# Shaping a helical minibinder against a bacterial ferredoxin

The starting design is a 94-residue helical minibinder that rests its first two helices against a bacterial ferredoxin, mostly on the target's loops. All structures and binding effects described here are inferred by computation, not observed in experiments.

Target: MLVTFKKSGRSVDWTQSSYSLLEFAEEQGLSPAFSCRAGICSTCKTRLISGEVDYFEEPLDEPEAGEALLCCSKPLTDVVLDL

Starting design: SVRAAERLLAQSEGIRRALHERVSMVRRMARRGEGVSVSKRKLRKMLKVRRRKHRMLKRHRGEPWVSSRMYRELERGEAIMKEVIQLLRDVPNQ

Predicted starting complex, target first:
């Protein structure tokens, strides 16, 4: 699965060793916003331009269409993030 | 592992910040006579997540890499859980 960071202009193959899309982005040198790392806040909310994500920690507030909580999700498909 | 425990510690700290913020919000709403039932319901859900993560973090006590930061966070986590429980009792549903 391919993770594209649109603003950074990078596309990187997803690795299962990453805990979440947040950690994956941090491993690429990005600094996405975060607070709880547990899905109970919305600070890590990021525009999901395309693709689908899976939540391994259930979001307390369901994100809207076109958004993803990075800290508690992994890609289900190729994804394009507004990062 | 050390990496997993570090993430749990960061989660615990982040959840505590989120709880403190919502406690403050519920108190302000109650002082203003505003409806608090939705915000209290969310606070109960957050408390449930907090308890689960707190139990997971406590399992790392006694490991040789455990820092004063973790012990301090366990103490603060106990305190915030008590504060949330008291708030939920003191502020009636409206």
């Amino acid at each position: 699965m391919l993770v594209t960071f649109k603003k950074s202009g990078r596309s990187v193959d997803w690795t299962q060793s990453s805990y979440s899309l947040l950690e994956f982005a941090e491993e690429q040198g990005l600094s996405p916003a975060f607070s709880c790392r547990a899905g109970i806040c919305s600070t890590c909310k990021t525009r999901l331009i395309s693709g689908e994500v899976d939540y391994f920690e259930e979001p307390l507030d369901e994100p809207e269409a076109g958004e993803a909580l990075l800290c508690c999700s992994k890609p289900l498909t190729d994804v394009v993030l507004d990062l | 592992s050390v990496r997993a425990a570090e993430r749990l510690l960061a989660q615990s700290e982040g959840i505590r910040r989120a709880l403190h913020e919502r406690v403050s919000m519920v108190r302000r709403m109650a002082r203003r006579g505003e409806g608090v039932s939705v915000s209290k319901r969310k606070l109960r859900k957050m408390l449930k997540v907090r308890r689960r993560k707190h139990r997971m973090l406590k399992r790392h006590r006694g490991e040789p890499w455990v820092s004063s930061r973790m012990y301090r966070e366990l103490e603060r986590g106990e305190a915030i859980m008590k504060e949330v429980i008291q708030l939920l009792r003191d502020v009636p549903n409206q």

On binder helix 1, R3 and R7 form salt bridges with the target's E27 and E23. Further along, Q11, I15 and A18 follow the target loop carrying R37, A38 and I40. From helix 2, M46 and V49 also meet target I40, while K42, K45 and M46 gather around target L60. Binder K42 pairs with target D61, and binder R52 and K53 with target E57.

Each design is compared with the parent sequence, meaning the best one so far, which changes only when a design improves on it.

## H60F

H60F is predicted to preserve the parent sequence's affinity. Neither histidine nor phenylalanine engages the target consistently from this helix 2 position. The distant salt bridge between binder R3 and target E27 drops out of the model at no apparent cost. The substitution is not kept.

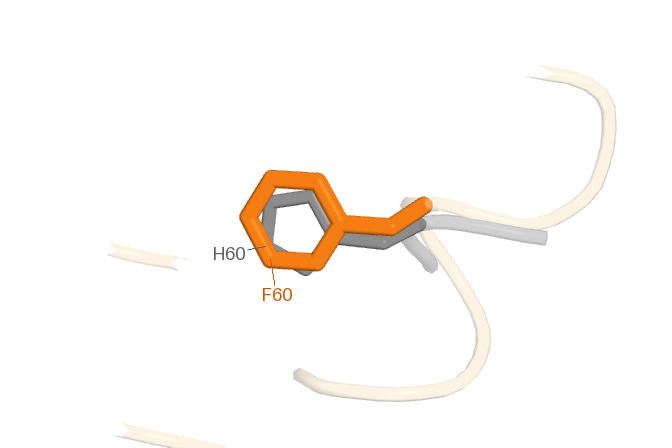
H60F, with no target residue near enough to draw; close-ups show the old side chain in gray, the new one in orange and target residues in blue. Only one of the repeated predictions is pictured each time, with dashes for its possible hydrogen bonds; the discussion ignores those that don't recur across predictions.

## Q11K

Q11K weakens predicted binding, and the complex can no longer be modelled reliably. On helix 1, glutamine lies against target R37 and A38 and hydrogen-bonds to E57 and the R37 backbone. Its neutral amide can both donate and accept hydrogen bonds, a versatility lysine lacks and this site may need.

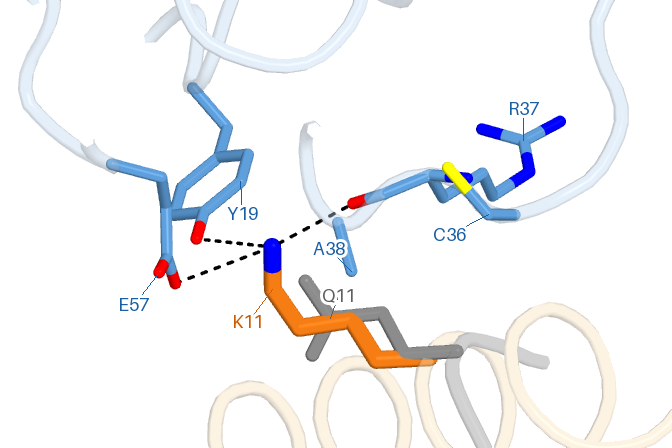
Q11K with target Y19, C36, R37, A38 and E57.

## A10L/Q11D/R17K

The A10L/Q11D/R17K design is computed to perform far worse than the parent sequence, and its placement is uncertain. In the parent's helix 1, A10 only grazes target C36 and R37, and R17 grazes S35. Aspartate at 11 is shorter than glutamine and brings a negative charge near target E57, a plausible problem, but the three effects cannot be separated here.

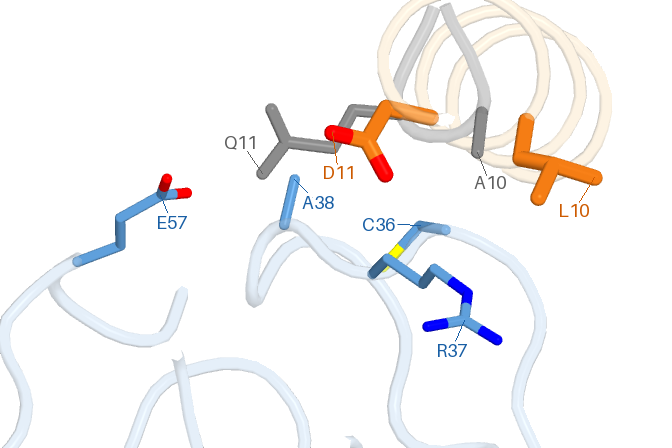
Q11D and A10L with target C36, R37, A38 and E57.

## A5M

A5M is expected to leave affinity about where it was. This helix 1 position makes no lasting contact as alanine or methionine, so the longer side chain has nothing evident to offer. Binder R3 again loses its salt bridge to target E27, and the parent sequence stays.

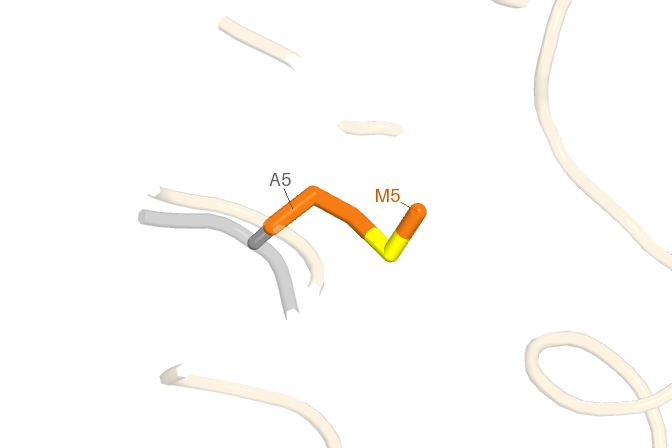
A5M, with no target residue within drawing range.

## K42I

K42I sharply weakens predicted binding and leaves no dependable model of the complex. Lysine does two jobs from helix 2: its hydrocarbon stem rests on target L60 and its charged tip pairs with D61. Isoleucine offers hydrocarbon but cannot make the salt bridge, which probably contributes to the loss.

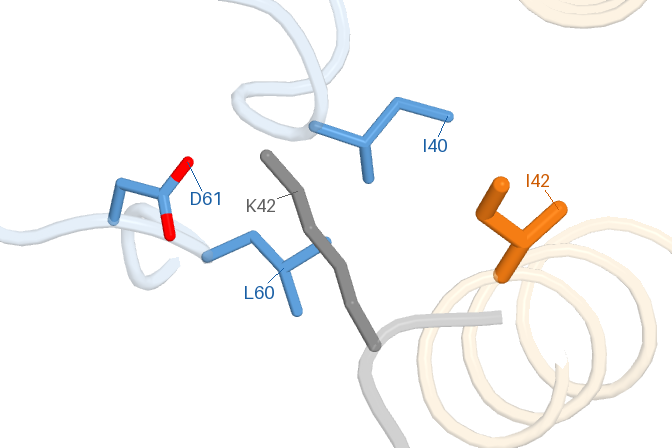
K42I, with the variant laid onto the earlier design's pose, beside target I40, L60 and D61.

## R7E

The R7E design fares worse than the parent sequence in the prediction, without settling into a clear binding mode. The helix 1 arginine lies against target Y19 and E23, pairs with the E23 carboxylate and hydrogen-bonds to the C71 backbone. Glutamate would face E23 with a like charge, so repulsion is a likely cause.

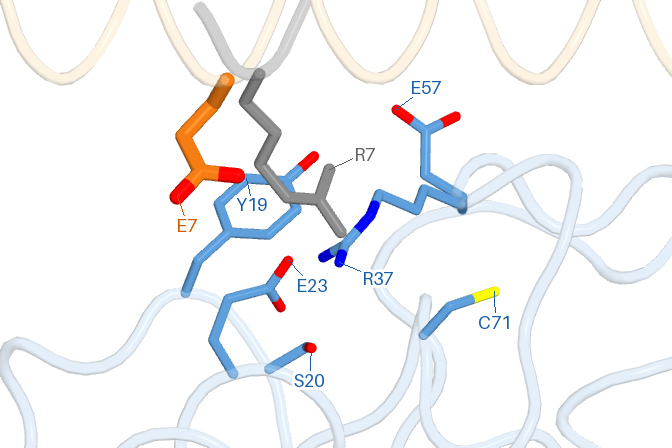
R7E with target Y19, S20, E23, R37, E57 and C71.

## R3K/S39Q/E75A

R3K/S39Q/E75A is predicted to enhance affinity and becomes the parent sequence. Lysine at 3 keeps the salt bridge to target E27, while positions 39 on helix 2 and 75 on helix 3 have no persistent contact before or after. These contacts don't explain the gain, and no single substitution can be credited.

In the new parent's model, binder Q11 hydrogen-bonds to target Y19 in place of E57, and binder R17 hydrogen-bonds to target S35.

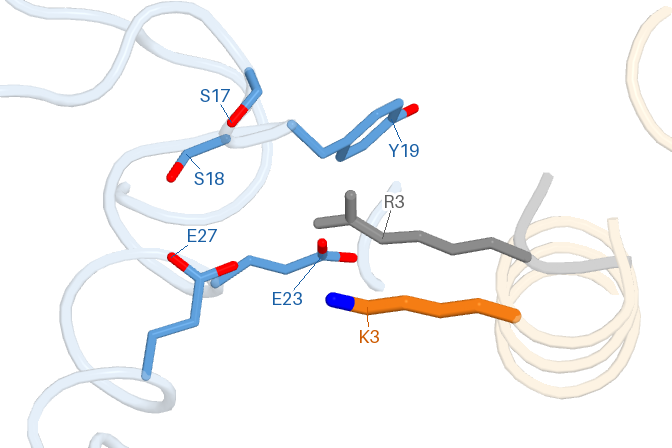
R3K with target S17, S18, Y19, E23 and E27.

## W65Y

W65Y leaves predicted binding essentially as it is and is not carried forward. Both aromatic residues sit in a binder loop without engaging the target. The salt bridge from binder K3 to target E27 disappears, the third time position 3 has let go without an evident penalty.

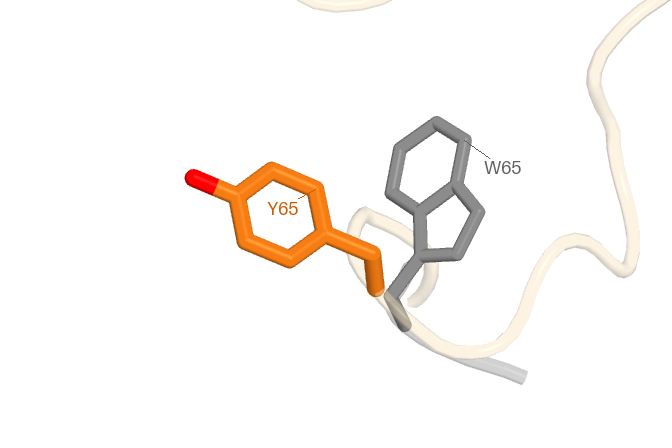
W65Y, with no target residue close enough to show.

## K3L/Q11R/I15T

The K3L/Q11R/I15T design is modelled as binding far worse than the parent sequence, with no trustworthy position on the target. All three sites are on helix 1. Leucine cannot pair with target E27, arginine replaces the amide that bonds to Y19 and the R37 backbone, and threonine offers less nonpolar surface to A38 and I40 than isoleucine does. Any of these could contribute.

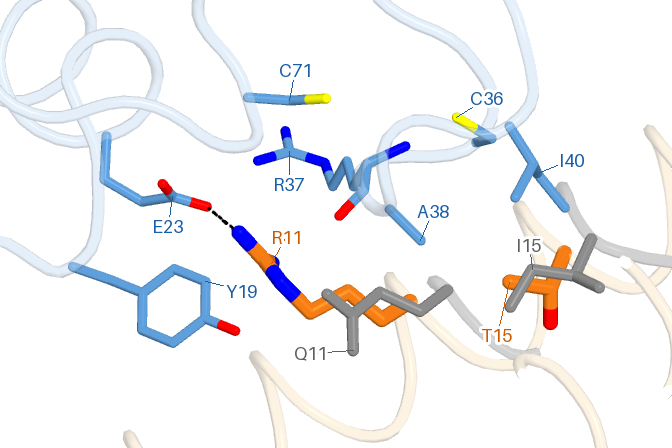
Q11R and I15T with target Y19, E23, C36, R37, A38, I40 and C71.

## M46F

M46F is predicted to reduce affinity severely, and the binder's placement becomes unreliable. Methionine reaches from helix 2 to both I40 and L60 of the target. Phenylalanine is also hydrophobic, so shape is the likelier issue: a flexible, unbranched chain can adapt to two neighbours where a broad, rigid ring may not fit.

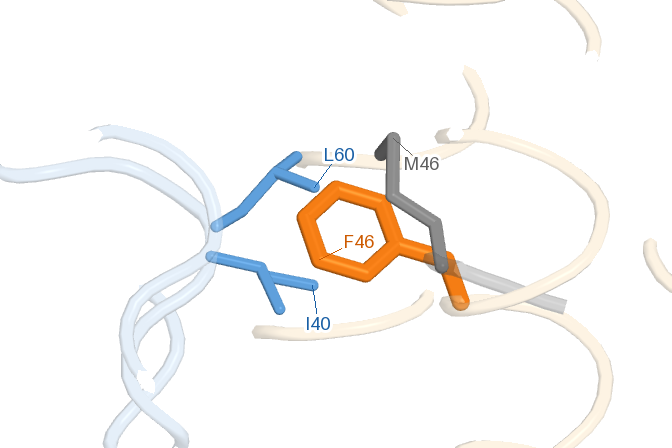
M46F with target I40 and L60.

## V49R

V49R weakens binding in the model. Valine on helix 2 sits against target I40, whereas arginine gives up that contact and hydrogen-bonds to the backbone of target E58. The new polar interaction apparently does not repay the loss of a compact hydrophobic one.

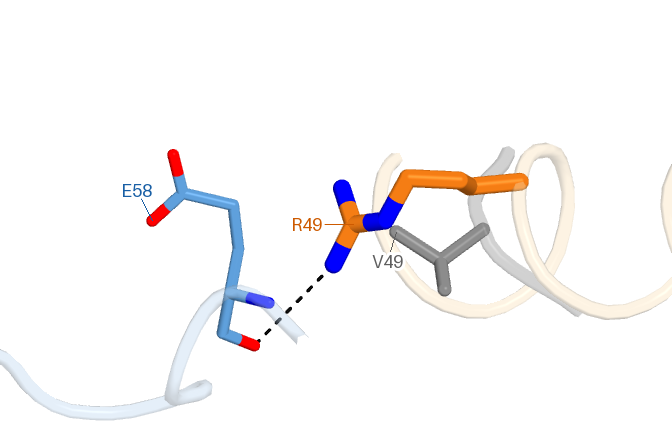
V49R, with the old binder laid onto the new pose, beside target E58.

## K42R

The K42R design is computed to perform worse than the parent sequence. Arginine keeps the salt bridge to target D61 but loses lysine's contact with L60. Taken with K42I, this suggests that neither charge nor hydrocarbon is enough alone, and that lysine suits the site by presenting both in the appropriate places.

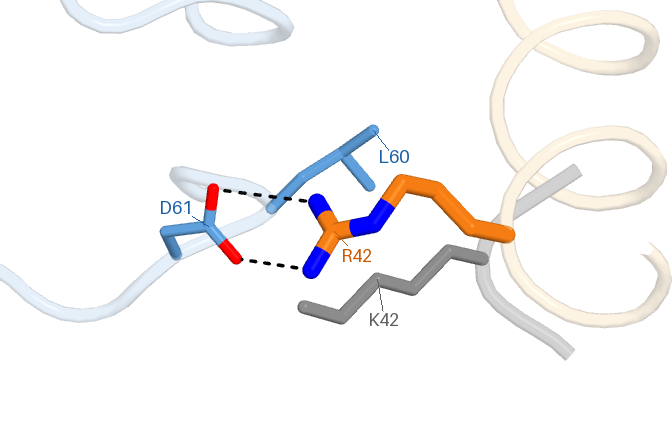
K42R with target L60 and D61.

## R17D/V49F/K53L

R17D/V49F/K53L is predicted to reduce affinity greatly, leaving the binding geometry unresolved. Aspartate replaces the arginine that hydrogen-bonds to target S35, phenylalanine puts a large ring where valine meets I40, and leucine removes a charged partner of E57. With both helices altered at once, the loss cannot be assigned to one site.

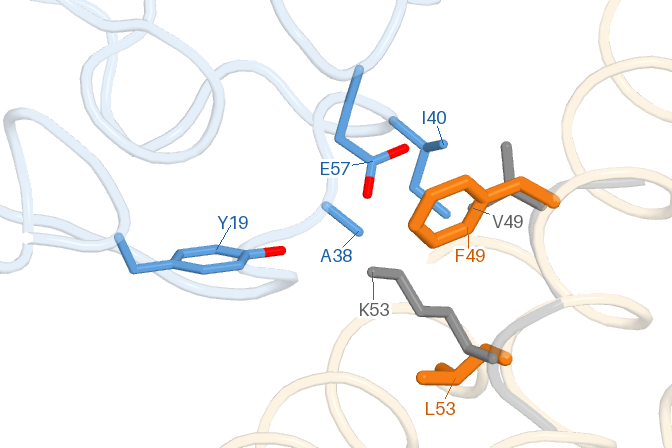
V49F and K53L, with the variant laid onto the earlier design's pose, beside target Y19, A38, I40 and E57.

## R7G/K42R/K53R

R7G/K42R/K53R weakens predicted binding by a wide margin, and no convincing complex emerges. Glycine removes the side chain that meets target Y19 and E23, and it tends to destabilize helices. The two arginines preserve the charges facing target D61 and E57, but K42R is already unfavorable alone. The larger drop here suggests that one or both of the other substitutions add to the cost.

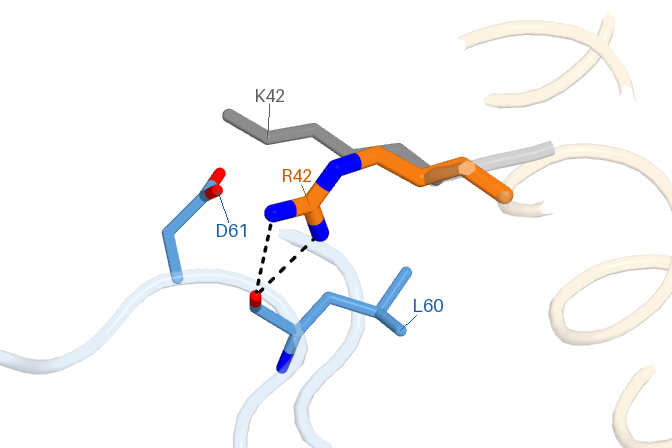
K42R, from the triple substitution, with target L60 and D61.

## R22I

The R22I design performs far worse than the parent sequence in the prediction and cannot be placed with confidence. Arginine on helix 1 only brushes target L60 and D61, so direct contacts don't explain so large an effect. Its positive charge may help near the acidic loop, or it may support the binder's own structure.

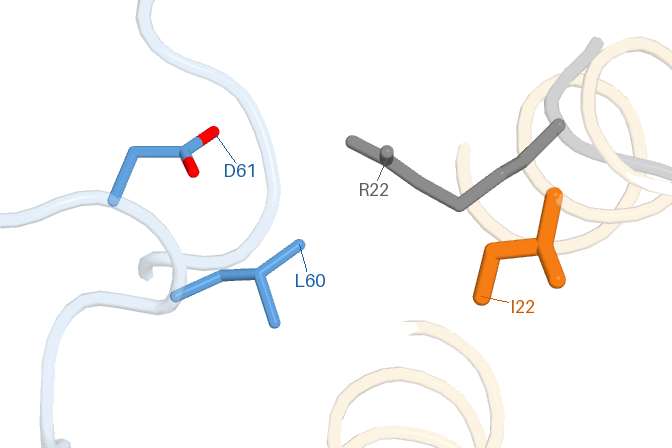
R22I, with the variant laid onto the earlier design's pose, beside target L60 and D61.

## K53R

K53R is expected to reduce affinity. Arginine retains this helix 2 position's salt bridge to target E57, but the neighbouring binder residue R52 loses its own. The larger guanidinium group may take up the carboxylate in a way that prevents sharing, so conserving charge need not conserve the interface.

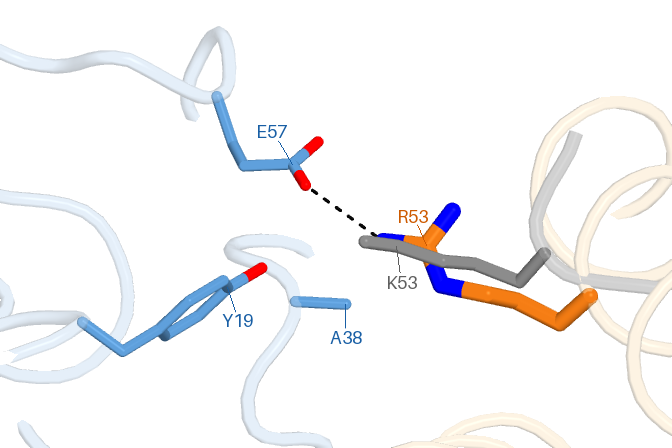
K53R with target Y19, A38 and E57.

## Q11W

Q11W greatly weakens predicted binding and leaves the binder's orientation in doubt. The bulky indole is unlikely to reproduce glutamine's hydrogen bonds to target Y19 and the R37 backbone, and it may crowd that loop. As with lysine, the result suggests that the site depends on glutamine's particular size and polar groups.

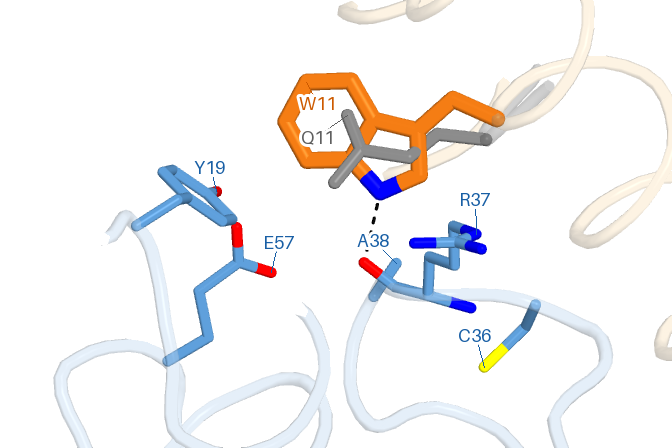
Q11W with target Y19, C36, R37, A38 and E57.

## A10L

The A10L design is computed to outperform the parent sequence and takes its place. Where alanine hardly reaches target R37 from helix 1, leucine lies against it, probably using the hydrocarbon portion of the arginine as a surface. The earlier loss with A10L/Q11D/R17K therefore more likely came from the other two substitutions, although that design had a different parent.

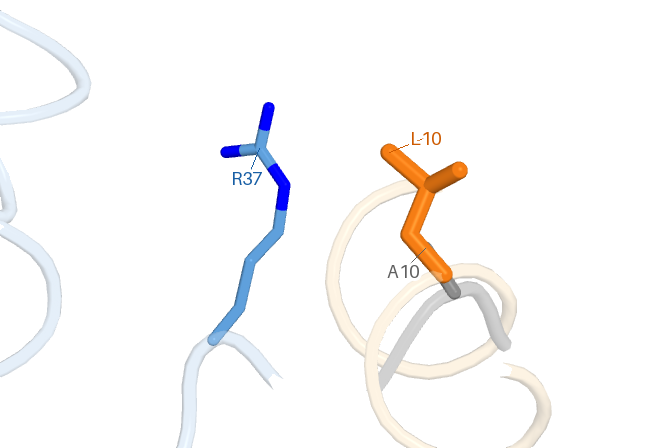
A10L with target R37.

## A18H

A18H is predicted to enhance affinity over the parent sequence, which now carries L10, and is kept. Alanine on helix 1 touches only target I40. Histidine retains that contact, extends it to C41 and hydrogen-bonds to S35. A small ring with polar nitrogens seems well matched to a spot where nonpolar surface adjoins a hydroxyl-bearing residue.

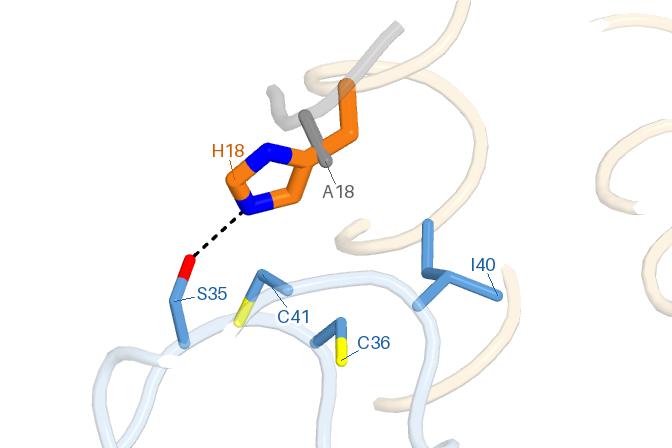
A18H with target S35, C36, I40 and C41.

## What this ferredoxin wants from a binder

The best design overall carries R3K/A10L/A18H/S39Q/E75A. Its interface is modelled with confidence, and it is predicted to bind far better than the starting design.

Final design: SVKAAERLLLQSEGIRRHLHERVSMVRRMARRGEGVSVQKRKLRKMLKVRRRKHRMLKRHRGEPWVSSRMYRELARGEAIMKEVIQLLRDVPNQ

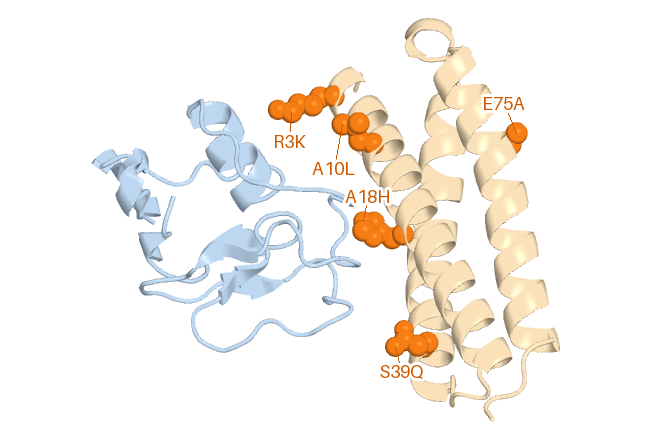
The final complex, with the target in pale blue, the binder in pale orange and side chains that differ from the start as orange spheres.

The predictions favor a close-fitting nonpolar centre around target I40 and L60. Binder M46 spans both, with V49 against I40 and I15 against A38 and I40, although I15 is never varied alone. A rigid aromatic at 46 or a long charged residue at 49 is disfavored.

Along the target loop from S35 to C41, they favor glutamine at binder position 11, bonding to target Y19 and the R37 backbone, and disfavor lysine or tryptophan there. Added size helps where alanine leaves target surface within reach: leucine at 10 for R37, and histidine at 18 for S35, I40 and C41.

For the target's acidic residues, the predictions favor specific positive partners: binder R7 for E23, K42 for D61, and R52 with K53 for E57. They argue against reversing the charge at 7, removing it at 42, or exchanging lysine for arginine at 42 or 53. Binder R22 is also worth keeping despite its light contact, while the salt bridge from position 3 to target E27 appears dispensable.